Side-chain swaps in a minibinder against a DUF4262 domain-containing protein

Target sequence: MRDIDDFLRRQDQIIDTTGWAVTHVLPTDDDPDTTAPFAYTVGLTAHDYPELIAAGLPPEVAHSLLNDLARRVYDKAERFAHGQSISDLIAGYDAVIIDGPPTDELLPAMAINRYGRDQIRLQQMVRPDQKGRFPWDNGYSFDPHAQPLIAQL

Starting binder sequence: MSKKQLKKFEKKIKKLAKKYGKSDSEETRNYIKRLLFILKEYKKNRKDKLIRLNLIQLYSNFKFFLKEKKK

Here is the predicted structure of the unmutated complex.
């Protein structure tokens, strides 16, 4: 029990030196075709900030966007508010930050294992559709299940 | 996971361990050690959802890591 927790903590020394690492959760061959990929940071909790999460994006895109946001938090001490719009992250589009707890669909298991469930908070970067509309807007064109949300805005 | 699904998944992990367990990259070797350790712990505690998800997510992230190293 403590051996597994100690082992995992020691194996994540990159987080201890760089501040965070991005974890990618990709659908497997056994998952339904509609399973959304997601990615999240591990490390920001140690600096009193929610882990950042993104769902429904190609992994390379999520990697770039989450690292950009994490650098703003870690290196530039930037803080994002629930409902905040970010206009300089995705070329040609606004993104929105929402706060929420882990959900069954978006469970950051490696962060929970590192810090404990009670310590984990999430901020999700929510992408819009091609016309800049968000899942909570009328006329949102993507399947709502393609970008599961940690909260309703 | 079902017992059948676990056997299939274990085969995938053991294949990666055989291919990358002696990699020149310390980071790659450490990933393999983490995967094998968590697989062992999950087999002891098949009903533990958090251990299961850690195994699945660590595997998923390793596959991404391997793809990025090839670039």
């Amino acid at each position: 029990m403590r051996d597994i927790d100690d082992f995992l903590r020691r194996q994540d020394q990159i987080i201890d030196t760089t501040g965070w690492a991005v974890t990618h959760v990709l659908p497997t061959d056994d998952d339904p075709d509609t399973t959304a990929p997601f990615a999240y940071t591990v490390g920001l909790t140690a600096h009193d900030y929610p882990e950042l999460i993104a769902a429904g994006l190609p992994p390379e895109v999520a990697h770039s966007l989450l690292n950009d946001l994490a650098r703003r938090v870690y290196d530039k001490a930037e803080r994002f508010a629930h409902g905040q719009s970010i206009s300089d992250l995705i070329a040609g589009y606004d993104a929105v930050i929402i706060d929420g707890p882990p959900t069954d669909e978006l469970l950051p298991a490696m962060a929970i294992n590192r810090y404990g469930r009670d310590q984990i908070r999430l901020q999700q970067m929510v992408r819009p559709d091609q016309k800049g509309r968000f899942p909570w807007d009328n006329g949102y064109s993507f399947d709502p299940h393609a970008q599961p949300l940690i909260a309703q805005l | 996971m079902s017992k059948k699904q676990l056997k299939k998944f274990e085969k995938k992990i053991k294949k990666l361990a055989k291919k990358y367990g002696k990699s020149d990259s310390e980071e790659t070797r450490n990933y393999i050690k983490r995967l094998l350790f968590i697989l062992k712990e999950y087999k002891k505690n098949r009903k533990d959802k958090l251990i299961r998800l850690n195994l699945i997510q660590l595997y998923s992230n390793f596959k991404f890591f391997l793809k990025e190293k090839k670039k």

The site on the DUF4262 domain-containing protein combined helices, strands and loops. The binder's second helix lay against a target helix bearing Ile4, Phe7 and Gln11. Its third helix ran past target Leu107 to Asn113, along the strand around His24, and on to Pro59 and His63. All structures and binding effects here were computed, and none was measured. Each variant was built on the working design, meaning the best so far, and compared with it.

1. Glu27Val changed a residue on the binder's second helix that only grazed target Ile14. When it was introduced, the predicted complex was weaker. Valine made no lasting contact with the target. Its low helix propensity may have mattered, but the contacts did not explain the loss. Glu27 stayed.

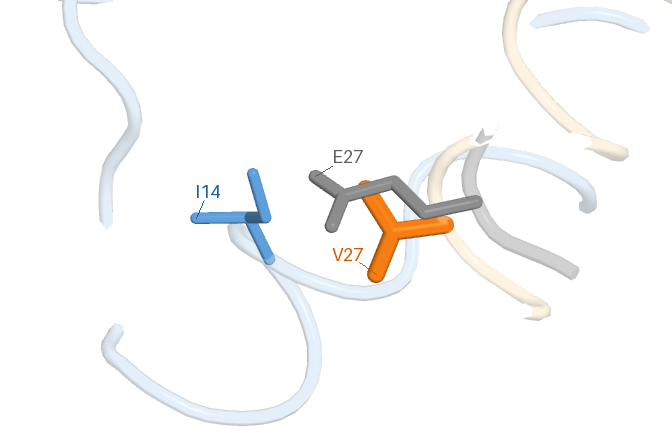
Glu27Val beside target Ile14, with the old side chain in gray, the new one in orange and target residues in blue. Here and below, any dashes link polar atoms that lie close in one sampled model; the discussion ignores those that don't recur across predictions.

2. Ser60Gln replaced a small third-helix residue that hydrogen-bonded to the backbone of target His24 and Leu26 and rested against Val25. The swap was expected to weaken the complex greatly. Glutamine touched Val25 and Leu26 and kept the Leu26 bond, but lost the one to His24. Binder Asn61 also lost its backbone-to-backbone bond with His24, and binder Asn54 switched its bond from target Ala109 to Met110. The longer side chain probably pushed the helix out of its close fit, and Ser60 was retained.

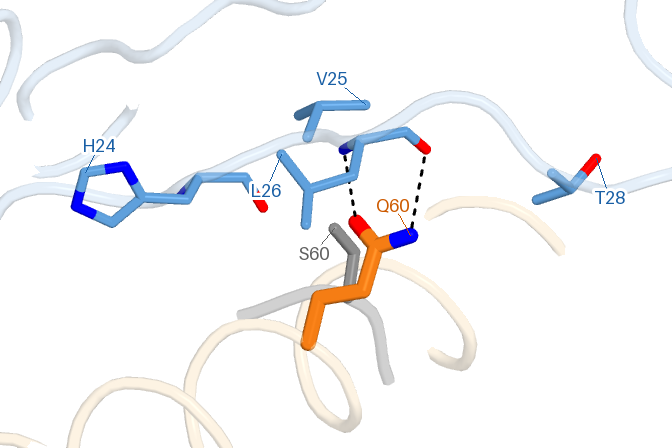
Ser60Gln with target His24, Val25, Leu26 and Thr28.

3. Gln57Ile altered the middle of the third helix, where glutamine packed against target Val25, Tyr40 and Ala109 and hydrogen-bonded to Tyr40 and the backbone of Leu107 and Ala109. The short version: likely much worse binding. No reliable placement of the binder emerged. Isoleucine has no side-chain donor or acceptor, so it presumably left those polar target groups unpaired. The swap was dropped.

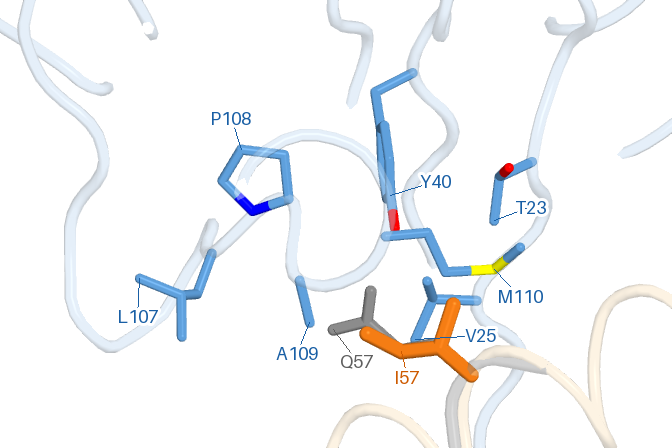
Gln57Ile laid onto the earlier design's pose, among target Val25, Tyr40, Leu107 and Ala109.

4. Asn54Asp came one helical turn earlier, where asparagine bonded to the backbone of target Ala109 and touched Ala109 and Asn113. The change seemed to hurt predicted binding badly, and the complex could not be modelled with confidence. Aspartate has nearly the same shape, but it is charged and lacks the amide NH2. Losing a donor toward the target backbone was a plausible cause. Asn54 stayed.

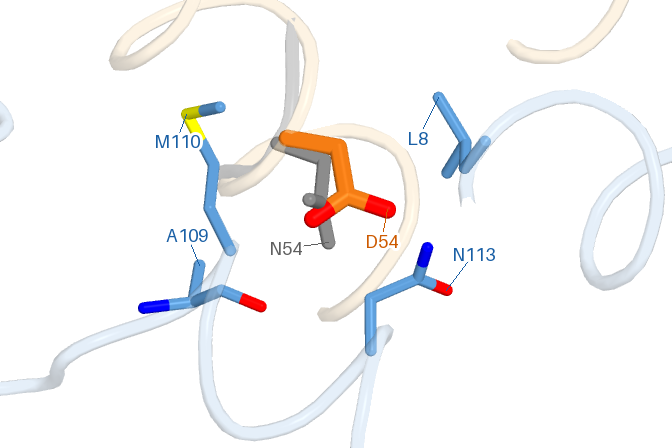
Asn54Asp laid onto the earlier design's pose, near target Ala109, Met110 and Asn113.

5. Gln57Arg returned to the binder glutamine that bonded to target Tyr40 and the Leu107 and Ala109 backbone. With arginine introduced, the predicted complex was far weaker, and its geometry was uncertain. Arginine donates hydrogen bonds well, but it is longer, positively charged and a poor acceptor. Together with the isoleucine result, this suggested that the pocket needed an amide of the right size. Gln57 was kept.

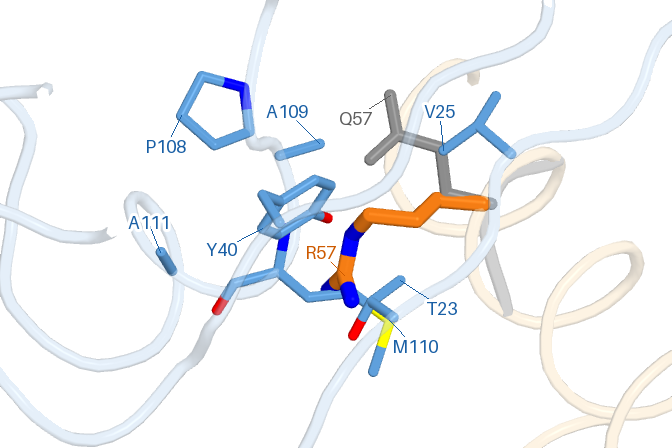
Gln57Arg laid onto the earlier design's pose, among target Val25, Tyr40, Pro108 and Ala109.

6. Arg34Met changed a second-helix residue that lay against target Phe7 and Gln11. It was expected to weaken the complex. Methionine kept both contacts, and a distant salt bridge appeared between binder Lys67 and target Glu60, so the contacts offered no clear explanation. Arginine's charged tip may have suited this partly polar surface better. Arg34 remained.

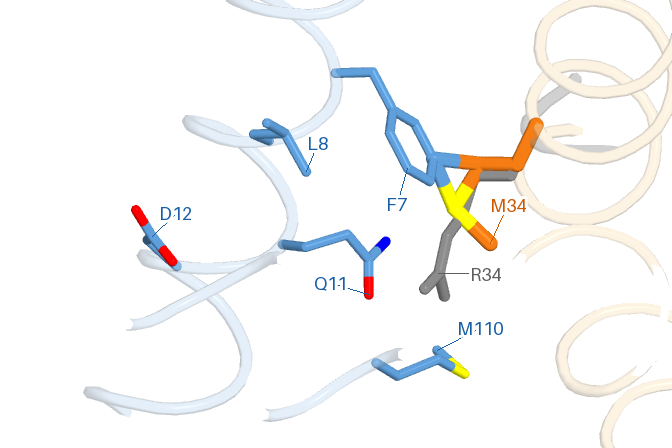
Arg34Met with target Phe7, Leu8, Gln11 and Asp12.

7. Asn61Thr changed a third-helix residue that touched target Thr23 and bonded to the His24 backbone through both its side chain and its own backbone. The short version: likely better binding. Threonine kept a bond to the His24 backbone, though the backbone-to-backbone bond went. Binder Phe64 gained contact with target Glu60, and binder Gln57 shifted its packing from Ala109 to Met110. A compact hydroxyl side chain may have seated the helix better against the strand. This variant became the working design.

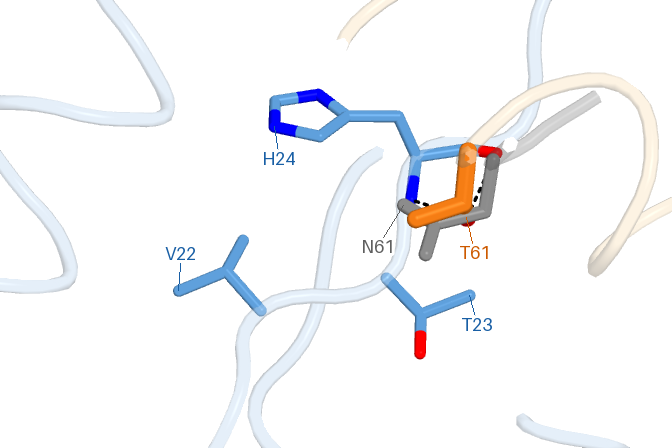
Asn61Thr beside target Val22, Thr23 and His24.

8. Asn54Gln lengthened the binder amide that bonded to the target Ala109 backbone and now touched Ala109, Met110 and Asn113. The change seemed to hurt binding in the prediction. Glutamine touched the same residues but lost the hydrogen bond, probably because its extra methylene misplaced the amide. Read alongside aspartate, this suggested that both donor chemistry and reach mattered. Asn54 stayed.

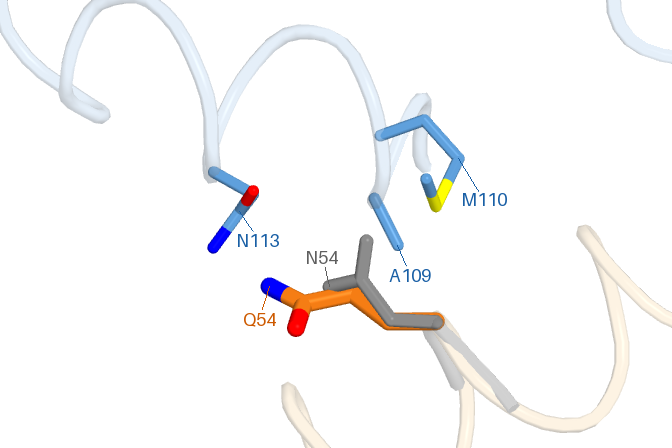
Asn54Gln with target Ala109, Met110 and Asn113.

9. Ser60Pro replaced the binder serine that, in the working design, bonded to the backbone of target Leu26. When proline was introduced, the modelled complex was much weaker, with no dependable binding arrangement. Proline lacks both the hydroxyl and the backbone NH, and it tends to kink helices. Like glutamine, it probably disturbed the close approach to the target that serine allowed. The swap was discarded.

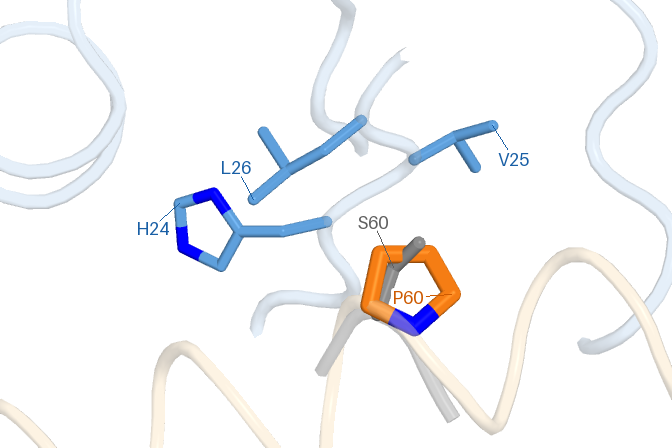
Ser60Pro beside target His24, Val25 and Leu26.

10. Leu58Asp changed a third-helix leucine that packed against target Met110. The swap was expected to weaken the complex severely. Aspartate still reached Met110, but binder Asn54 lost its bond to the Ala109 backbone and its packing with Ala109 and Asn113. A short, charged side chain was probably a poor partner for methionine, and it may have unsettled the neighbouring helical turn. Leu58 was retained.

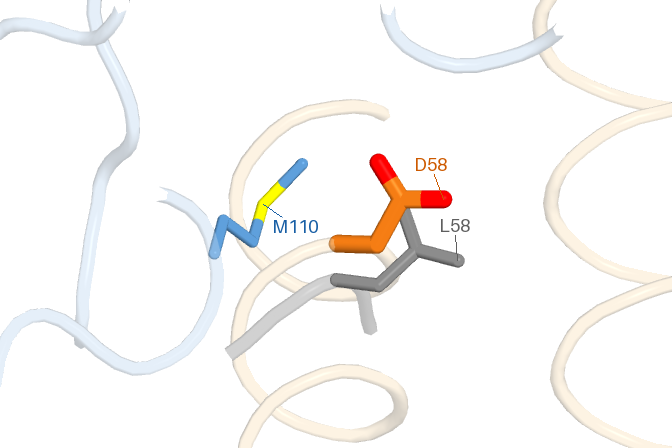
Leu58Asp against target Met110.

11. Glu26Leu changed a second-helix residue that had no persistent contact with the target. The short version: likely much worse binding. Leucine made no such contact either, so the contacts left this large effect unexplained. A lost long-range attraction to target Arg10, or an effect on the binder's own fold, was possible but unproven. Glu26 stayed.

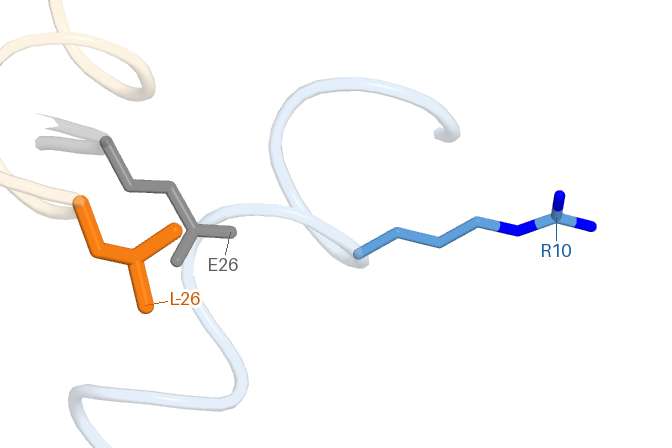
Glu26Leu and target Arg10.

12. Lys33Glu reversed the charge of a second-helix residue that rested on target Phe7. The change seemed to help predicted binding. Glutamate gave up the Phe7 contact and formed a salt bridge with target Arg10, while binder Arg34 lost touch with Gln11 and binder Gln57 with Met110. The gain could have come from the new bridge or from removing a positive charge near Arg10, and this variant alone could not separate the two. It became the working design.

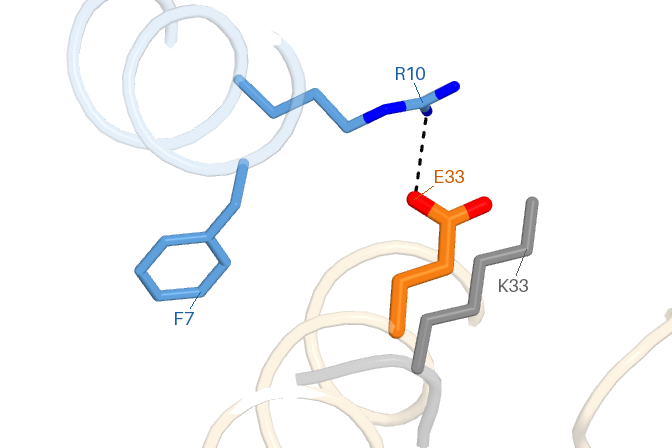
Lys33Glu with target Phe7 and Arg10.

13. Asn30Asp put a negative charge on the second helix, where asparagine touched target Ile14. When it was introduced, the predicted complex was essentially no different. Aspartate left Ile14, only brushed target Gln11 and formed no bridge with Arg10. This edge contact apparently contributed little, and the working design kept Asn30.

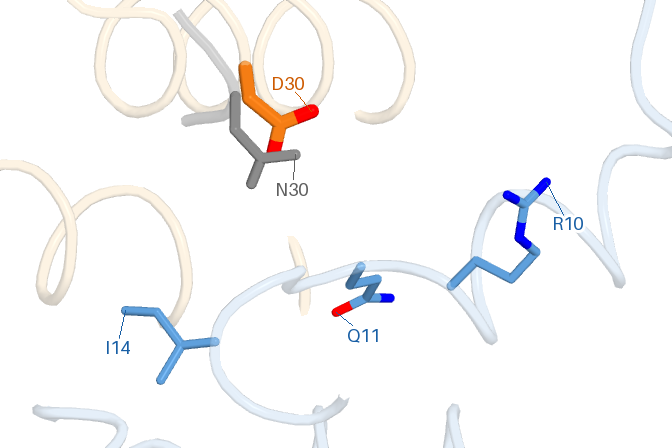
Asn30Asp near target Arg10, Gln11 and Ile14.

14. Leu50Ile moved the branch point of a third-helix side chain that packed against target Ala109 and Ile112. The swap was expected to weaken the complex. Isoleucine held on to Ile112 but lost Ala109, while binder Gln57 regained contact with Met110. Since the two isomers are similarly hydrophobic, leucine's shape probably covered this patch better. Leu50 remained.

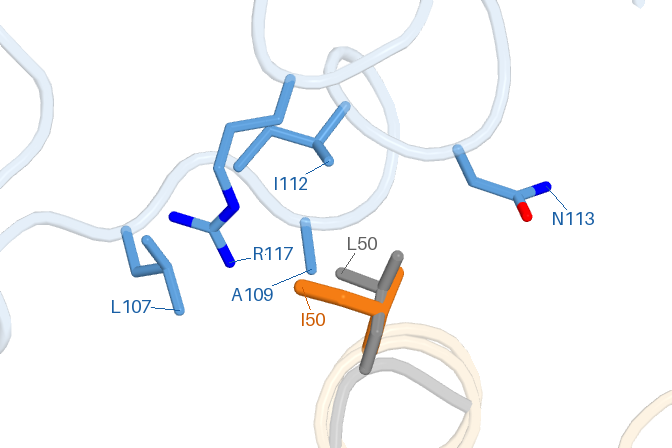
Leu50Ile with target Leu107, Ala109, Ile112 and Asn113.

15. Leu58Pro revisited the binder leucine lying against target Met110. The short version: likely far worse binding. Proline still touched Met110, and new contacts appeared from binder Glu41 and Ile51 to target Ile4 and from binder Ser60 to target Leu26. These may have reflected a distorted helix. Both proline and aspartate are smaller than leucine and poorer helix formers, so merely touching Met110 was apparently insufficient. Leu58 stayed.

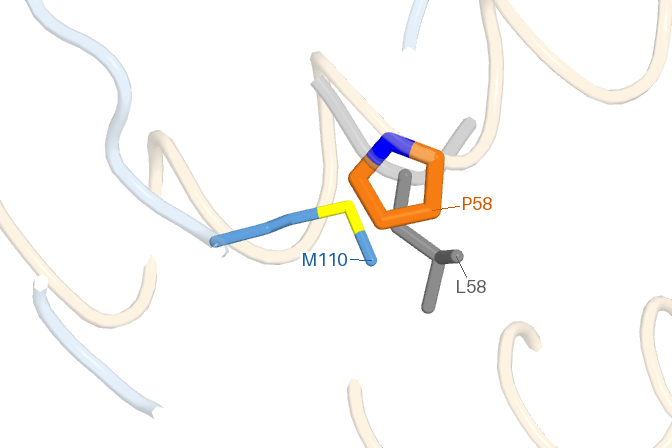
Leu58Pro against target Met110.

16. Ser2Thr added a methyl group in the binder's N-terminal loop, where serine had no regular contact with the target. The change seemed to do nothing to predicted binding. Threonine also stayed clear of the target, and binder Gln57 picked up Met110 without evident benefit. A conservative swap away from the interface presumably had little to disturb. It was not carried forward.

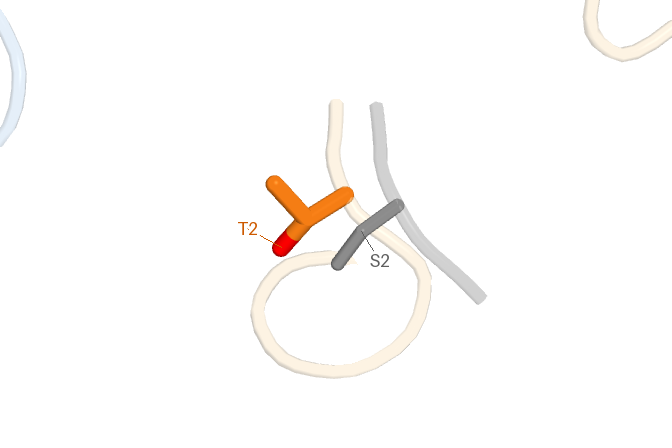
Ser2Thr, with no target residue close enough to be drawn.

17. Glu33Ser replaced the binder glutamate that formed the salt bridge with target Arg10. When serine was introduced, the predicted complex was about as tight as before. Serine made no lasting target contact, so the bridge appeared dispensable. The earlier gain at this position therefore probably came mostly from removing lysine, whose charge could have repelled Arg10. The working design kept Glu33.

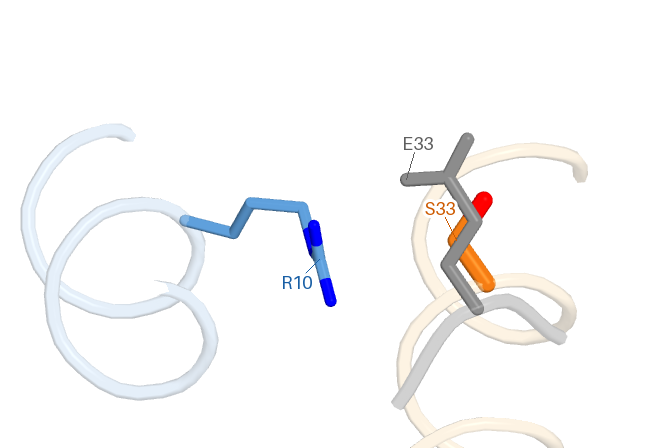
Glu33Ser near target Arg10.

18. Gln57Leu replaced the binder glutamine that packed against target Val25 and Tyr40 and bonded to Tyr40 and the Leu107 and Ala109 backbone. It was expected to weaken the complex drastically, and no trustworthy pose was found. Leucine is close to glutamine in size and favors helices, but its side chain cannot hydrogen-bond. With the isoleucine and arginine results, this pointed to the amide's bonding pattern as the requirement. Gln57 stayed.

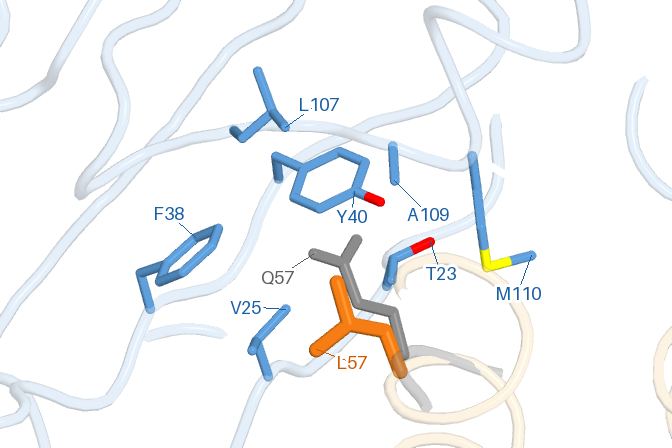
Gln57Leu laid onto the earlier design's pose, among target Val25, Phe38, Tyr40, Leu107 and Ala109.

The best design overall carried Lys33Glu/Asn61Thr. It was predicted to bind far better than the starting design, and its interface was modelled with confidence.

Final binder sequence: MSKKQLKKFEKKIKKLAKKYGKSDSEETRNYIERLLFILKEYKKNRKDKLIRLNLIQLYSTFKFFLKEKKK

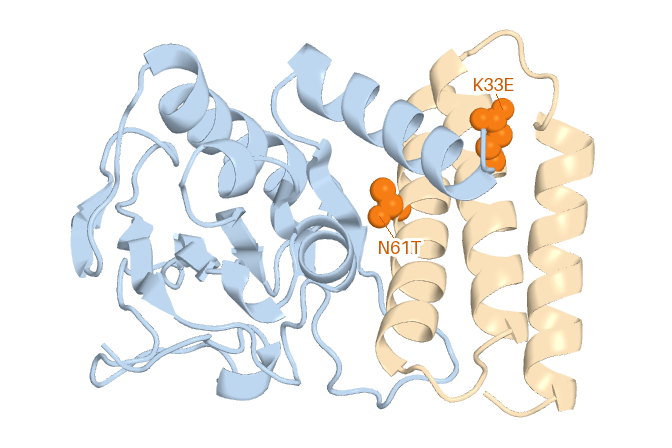
The whole final complex, with the target in pale blue, the binder in pale orange and the side chains that differ from the start as orange spheres.

The predictions favored a precisely fitted polar core on the binder's third helix. Gln57 supplied an amide for target Tyr40 and the Leu107 and Ala109 backbone, and Asn54 a shorter amide for the Ala109 backbone. The small hydroxyl side chains of binder Ser60 and Thr61 suited the target backbone at His24 and Leu26.

Around that core, the predictions favored leucine at binder position 50, against target Ala109 and Ile112, and at 58, against Met110. Binder Phe37, Ile38, Leu53 and Phe64 added packing but were never varied. On the second helix, arginine was preferred to methionine at 34, and glutamate or serine to lysine at 33, near target Arg10.

The changes to avoid, by these predictions, were hydrophobic or positive side chains at binder position 57, longer ones at 54 or 60, aspartate at 54 or 58, and proline within the third helix. Hydrophobic replacements for binder Glu26 and Glu27 were also disfavored, although neither residue made a firm contact with the target.